# Nanobody edits against Listeria acyl carrier protein

Target, acyl carrier protein from Listeria: MDNLKGQQVFLTLKEFIVDIIGEDVAEFIEIAPSSRFVQDLEMDSIQIVVFAEKVKKEYDMSTKFVGWISKKSMRKIMNMTVGDVVEFIVHKQ

Starting nanobody, numbered sequentially along its chain: EVQLVESGGGLVQPGGSLRLSCAASGRIESIRFMGWFRQAPGQEREFVALITWKRGVADYSDSAKGRFTISRDNAKNTVYLQMNSLKPEDTGVYFCAALGKSLSEKNYWGQGTQVTVSS

In silico complex, binder last:
């Protein structure tokens, strides 16, 4: 049920994003797997840290998530999408 | 255990509307999402819509966007699917789903309600 697990994780992350950016902002912005945190959702560094903390707590990924991020180039981090995080969570080892 | 009771299916002409309901009972505190999947004869069960129980954040399949609306009534532990502009392709058995917080937790399914869109 990879498709079902992906949908569950995506909706969890979407709910975190709505919590962080606010319902008023969320009404005017599309939150989809292709949405980039920085360029599309316009999240600042503080909001991204809050998001990362929510992910770590929800999926018990304290060291795995940070390790995964630290291996990426700065360009890849700037272009990271919600779907990239979904795939990481679903496939975590 | 969580029990799901669906209602609201039926026969409708193309362009018509239906409203599906799904009431949840039992240990509902473990449920994070509720929603709808459908299955046409000879097809795999496909995603239609999901909603988060806490904030009401929704997501839809491409075929449902703009035509279907999922909503919740937490006081009644009930989720609804308002289906407008129905097409013959929407024909199938619609299953209510209740999905847990953890990816390893059990998911619950209703028995299904038939939706038939035909002239």
């Amino acid at each position: 049920m990879d498709n079902l697990k992906g949908q569950q994780v995506f909706l969890t992350l979407k709910e975190f994003i709505v919590d962080i950016i606010g319902e008023d902002v969320a009404e005017f912005i599309e939150i989809a797997p292709s949405s980039r945190f920085v360029q599309d959702l316009e999240m600042d560094s503080i909001q991204i840290v809050v998001f990362a903390e929510k992910v770590k707590k929800e999926y018990d990924m304290s060291t795995k998530f940070v390790g995964w991020i630290s291996k990426k180039s700065m360009r890849k981090i700037m272009n990271m999408t919600v779907g990239d995080v979904v795939e990481f969570i679903v496939h975590k080892q | 255990e969580v029990q799901l009771v669906e209602s609201g299916g039926g026969l409708v002409q193309p362009g018509g509307s239906l409203r599906l309901s799904c009431a949840a009972s039992g240990r509902i505190e473990s449920i994070r999402f509720m929603g709808w999947f459908r299955q046409a004869p000879g097809q795999e069960r496909e995603f239609v819509a999901l909603i988060t129980w806490k904030r009401g954040v929704a997501d839809y399949s491409d075929s449902a966007k703009g035509r279907f609306t999922i909503s919740r009534d937490n006081a009644k532990n009930t989720v609804y699917l308002q289906m407008n502009s129905l097409k013959p392709e929407d024909t199938g058995v619609y299953f209510c789903a209740a999905l847990g917080k953890s990816l390893s937790e059990k998911n619950y399914w209703g028995q299904g309600t038939q939706v038939t869109v035909s002239s």

All structures and binding effects here were computed, and none was tested experimentally.

## Step 1: F33D + L50S

In this model, F33D + L50S appeared to weaken binding. In the starting design, F33 in CDR1 lay against target Q8 and L11, and L50 in CDR2 also met L11. The variant had no reliable placement. Stripping both hydrophobic side chains from around that leucine was a plausible cause, and neither edit was kept.

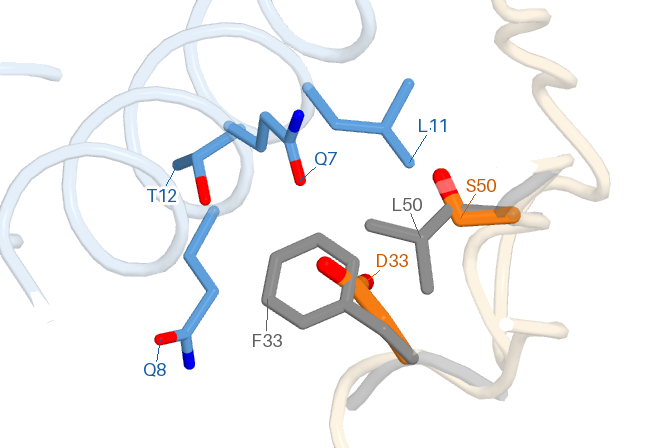
F33D + L50S laid onto the earlier pose near target Q7, Q8, L11 and T12, with old side chains gray, new ones orange and target residues blue. Here and below, any dashes link polar atoms that lie close in one sampled model; the text counts only contacts that most of the models share.

## Step 2: K101R

K101R looked like a wash in the prediction. The CDR3 lysine had rested against target E58, and arginine added a salt bridge there. Binder R32 meanwhile lost its bridge to target E15, perhaps cancelling the gain. The starting design remained the best so far.

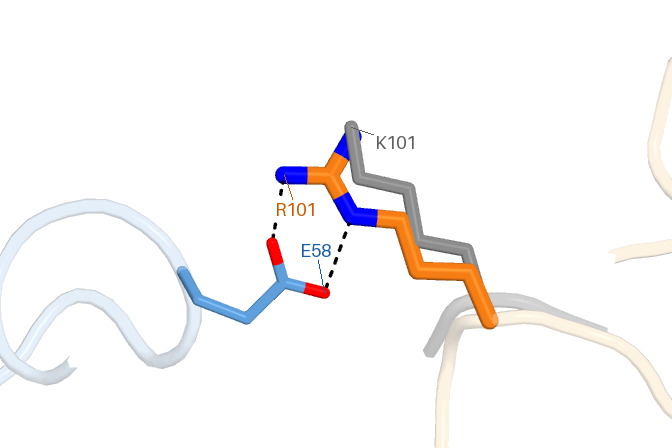
K101R beside target E58.

## Step 3: F33H + G56K

For F33H + G56K, binding was expected to hold, and neither edit was kept. Histidine preserved the contacts with target Q8 and L11 and added hydrogen bonds to T12 and the Q8 backbone. In CDR2, G56 had grazed target E15, but lysine found no lasting partner, and binder R55 came away from target D19.

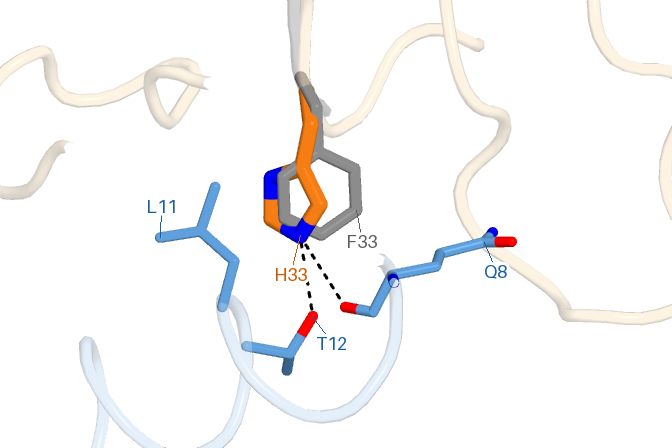
F33H with target Q8, L11 and T12.

## Step 4: V57L + A58V

The V57L + A58V variant was dropped, with weaker predicted binding. In CDR2, V57 had nestled against target K14, E15 and V18, while the A58 backbone hydrogen-bonded to K14. The model could not settle on a pose for the variant. Larger side chains may have crowded this close approach to the helix.

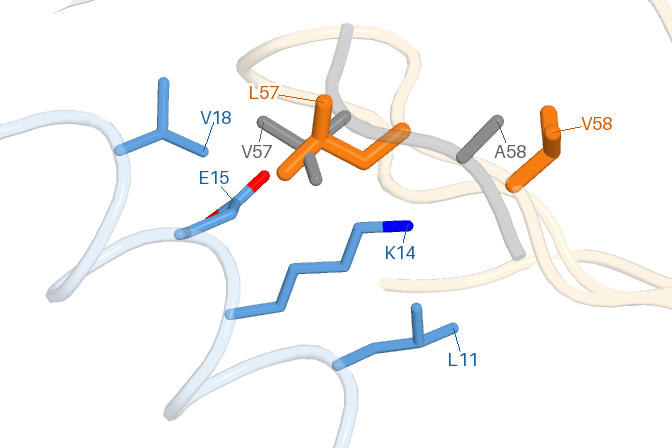
V57L + A58V near target L11, K14, E15 and V18.

## Step 5: D59V + L99S

D59V + L99S appeared to leave the modeled binder far worse at binding and was discarded. D59 in CDR2 had leaned on target F10, and L99 in CDR3 on target L4 and Q8. No dependable pose emerged. Serine would cover little of the hydrophobic L4, though the loss of aspartate could also have been responsible.

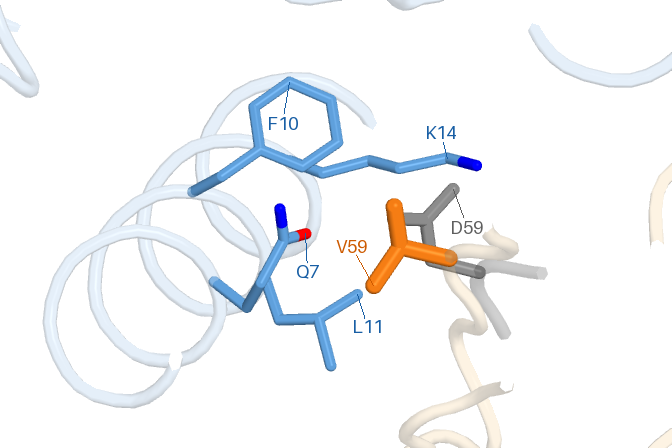
D59V near target Q7, F10, L11 and K14.

## Step 6: R32Q + K101R

R32Q + K101R looked about even in predicted binding and was not kept. R32 in CDR1 had touched target T12 and formed a salt bridge with E15, whereas glutamine held no consistent contact. Binder R101 again bridged to target E58. As in step 2, one ion pair had been traded for another.

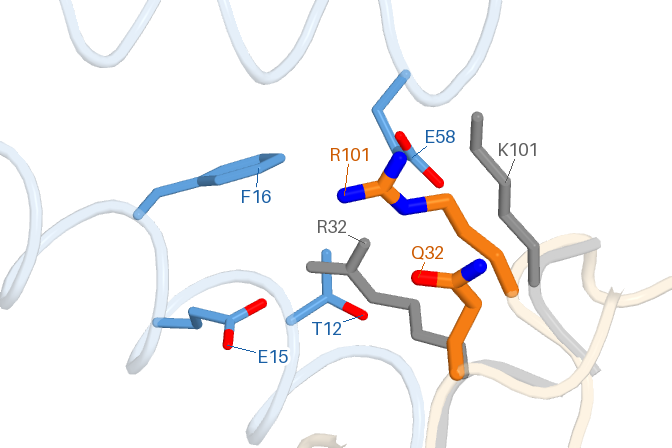
R32Q + K101R with target T12, E15, F16 and E58.

## Step 7: F33E

For F33E, the model expected little change in binding, so the starting design stayed. Glutamate gave up the ring's contact with target Q8, still lay against L11 and hydrogen-bonded to T12. This isolated edit suggested that binder position 33 did not need an aromatic ring.

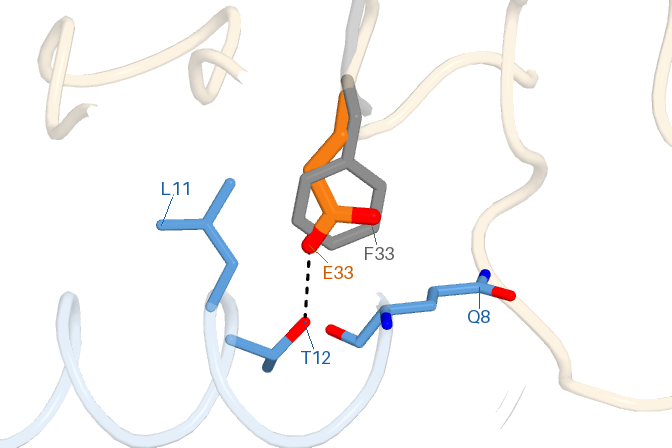
F33E with target Q8, L11 and T12.

## Step 8: R32Q + D59P

The R32Q + D59P variant was rejected, with far weaker predicted binding. Its placement was too uncertain to show what became of the old contacts, R32 with target T12 and E15, and D59 with target F10. Since R32Q had been tolerated in step 6, suspicion fell on proline, which lacks a backbone NH and can distort a strand.

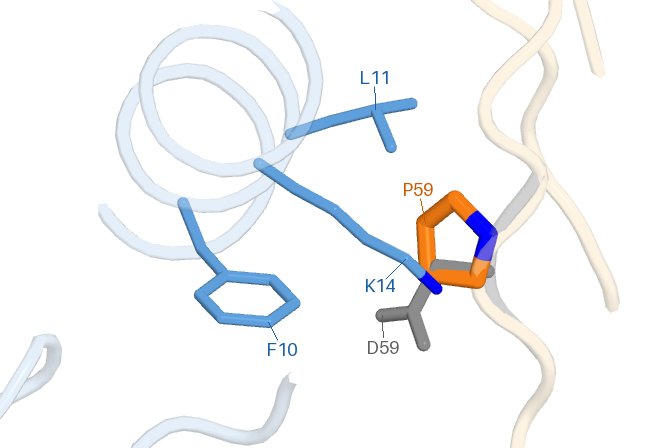
D59P laid onto the earlier pose near target F10, L11 and K14.

## Step 9: R55S + S104D

In this model, R55S + S104D appeared to improve binding, and it became the best design so far. R55 in CDR2 had reached target E15 and formed salt bridges with D19 and E23. Serine lost the bridges but still touched and hydrogen-bonded to E15. In CDR3, S104 had lacked a regular partner, and aspartate only brushed target K5.

The contacts did not readily explain the gain. Exposed salt bridges can be worth little, and aspartate may have weakly attracted the lysine, but the edits were never separated.

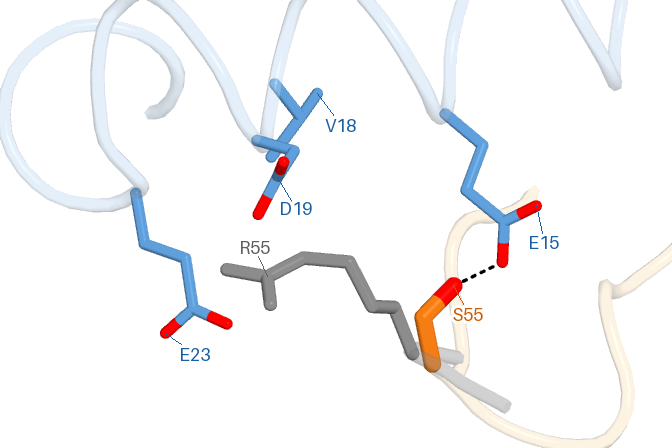
R55S with target E15, V18, D19 and E23.

## Step 10: D59N + S102H

D59N + S102H looked level with the step 9 design in the prediction and was set aside. Asparagine stayed against target F10 and added a hydrogen bond to Q7, while histidine in CDR3 lost serine's faint touch on target Q8. Binder L50 gained target Q7, and binder V57 lost target V18. A charge at binder position 59 seemed dispensable.

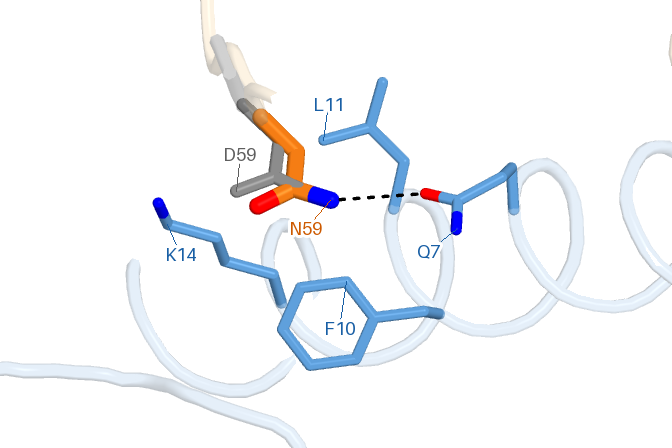
D59N with target Q7, F10, L11 and K14.

## Step 11: L50Y + T52S

For L50Y + T52S, the model expected binding to fall sharply, and both edits were dropped. These CDR2 residues had both contacted target L11, with T52 also touching and hydrogen-bonding to E15. The variant gave no trustworthy pose. Tyrosine may have been too bulky for the leucine's space, though its effect was not isolated.

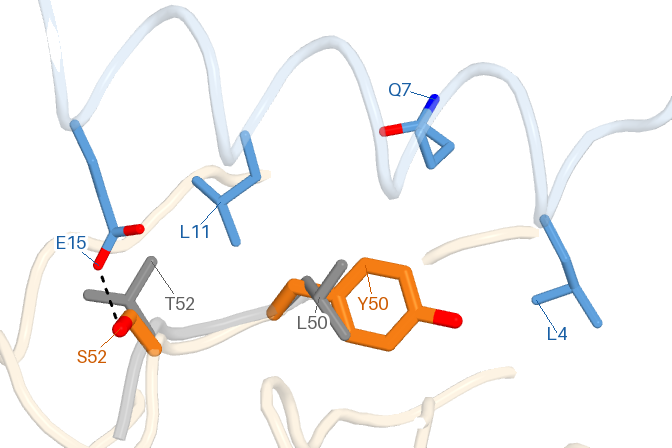
L50Y + T52S near target L4, Q7, L11 and E15.

## Step 12: R32Q + F33Q

The R32Q + F33Q variant was a keeper, predicted to bind better than the step 9 design. There, R32 had bridged to target E15 and E58, whereas Q32 merely skimmed E58. Q33 retained the ring's contacts with target Q8 and L11 and added hydrogen bonds to T12 and the Q8 backbone. The backbone of binder G100 also bonded to Q8, binder L50 gained target Q7, and binder L103 lost target K5.

An amide can both donate and accept hydrogen bonds, which may have suited this partly polar patch. Histidine had made similar bonds in step 3 without a gain, however, so the credit stayed with the pair.

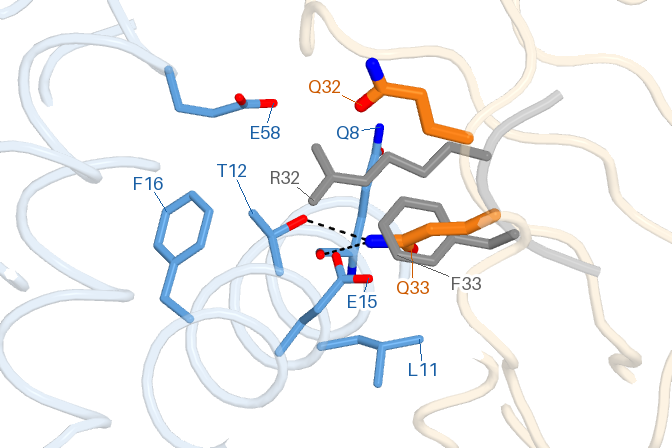
R32Q + F33Q with target Q8, L11, T12, E15, F16 and E58.

## Step 13: T52A

T52A appeared to strengthen modeled binding further and was added to the best design so far. Alanine still sat against target L11 and E15, without threonine's hydrogen bond to E15. A small nonpolar group may have fitted more easily, with no hydroxyl to pull out of water. The serine of step 11 had kept a hydroxyl, though L50Y clouded that comparison.

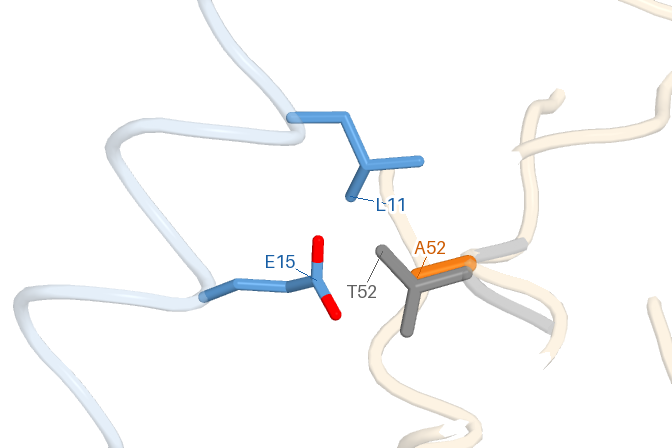
T52A with target L11 and E15.

## Step 14: E29S

E29S looked neutral for predicted binding and was not kept. Neither side chain at this CDR1 position engaged the target consistently, so removing the charge probably left the interface undisturbed.

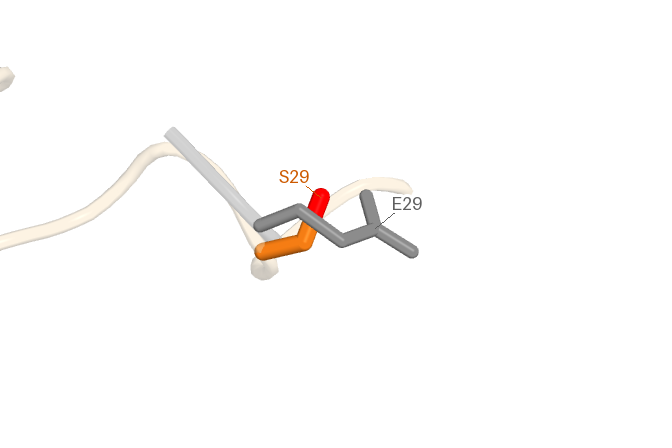
E29S, with no target residue close enough to be drawn.

## Step 15: S30G + K101R

For S30G + K101R, binding was expected to stay about the same, and the step 13 design stood. Position 30 in CDR1 had no stable target contact before or after. Arginine, like the lysine it replaced, now only grazed target E58, without its earlier salt bridge.

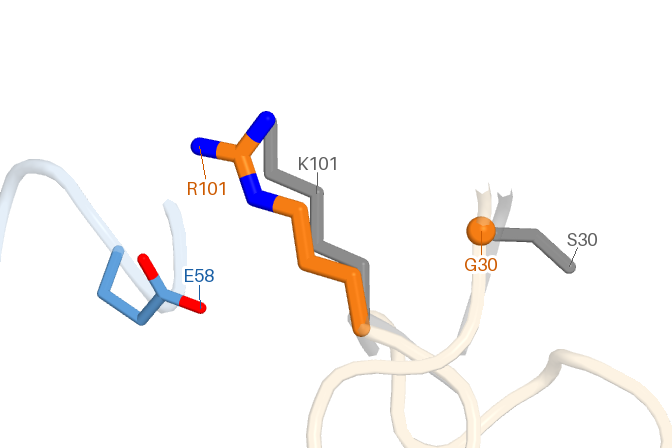
S30G + K101R with target E58.

## Step 16: S102P + L103A

The S102P + L103A variant brought no predicted gain or loss and was not adopted. In CDR3, L103 had spread across target K5, Q8, V9, Y59 and Q93, and alanine held none of these contacts. Position 102 went from a light touch on target Q8 to resting against Y59. Proline may have compensated, or the leucine mattered less than its reach suggested.

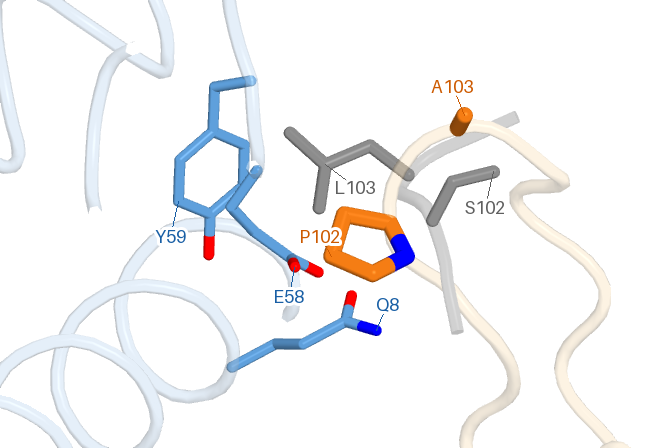
S102P + L103A, with the old binder laid onto the new pose near target Q8, E58 and Y59.

## The resulting design

The best design overall came from step 13 and carried R32Q + F33Q + T52A + R55S + S104D. It had a confidently modeled interface and was predicted to bind far better than the start.

Final sequence: EVQLVESGGGLVQPGGSLRLSCAASGRIESIQQMGWFRQAPGQEREFVALIAWKSGVADYSDSAKGRFTISRDNAKNTVYLQMNSLKPEDTGVYFCAALGKSLDEKNYWGQGTQVTVSS

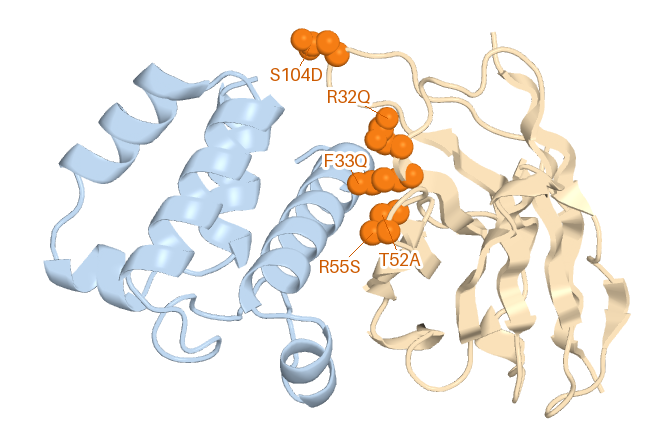
The final complex, with the target pale blue, the binder pale orange and side chains that differ from the start as orange spheres.

## What this target wants from a binder

The predictions favored covering the target's helical face from L4 to V18. Binder F37, L99, N107 and W109 gathered around target L4, while binder F47 and L50 met target Q7. Around target Q8, L11 and T12, the favored design used glutamine at 33, paired with glutamine at 32, for both packing and hydrogen bonds, supported by the G100 backbone.

Near target E15, the model preferred small side chains: alanine at 52 and, introduced together with D104, serine at 55. Binder V57 and A58 lay close along target K14. Binder D59 touched target F10 and bridged to K14, although asparagine was tolerated. Binder K65 bridged to target E30 in a loop.

The changes to avoid, all tried only in pairs, were replacing L50 with serine or tyrosine, enlarging 57 and 58, putting valine or proline at 59, and shrinking L99 to serine. Arginine at 101 brought no predicted benefit, and binding was expected to improve even as the salt bridges from R32 and R55 were given up.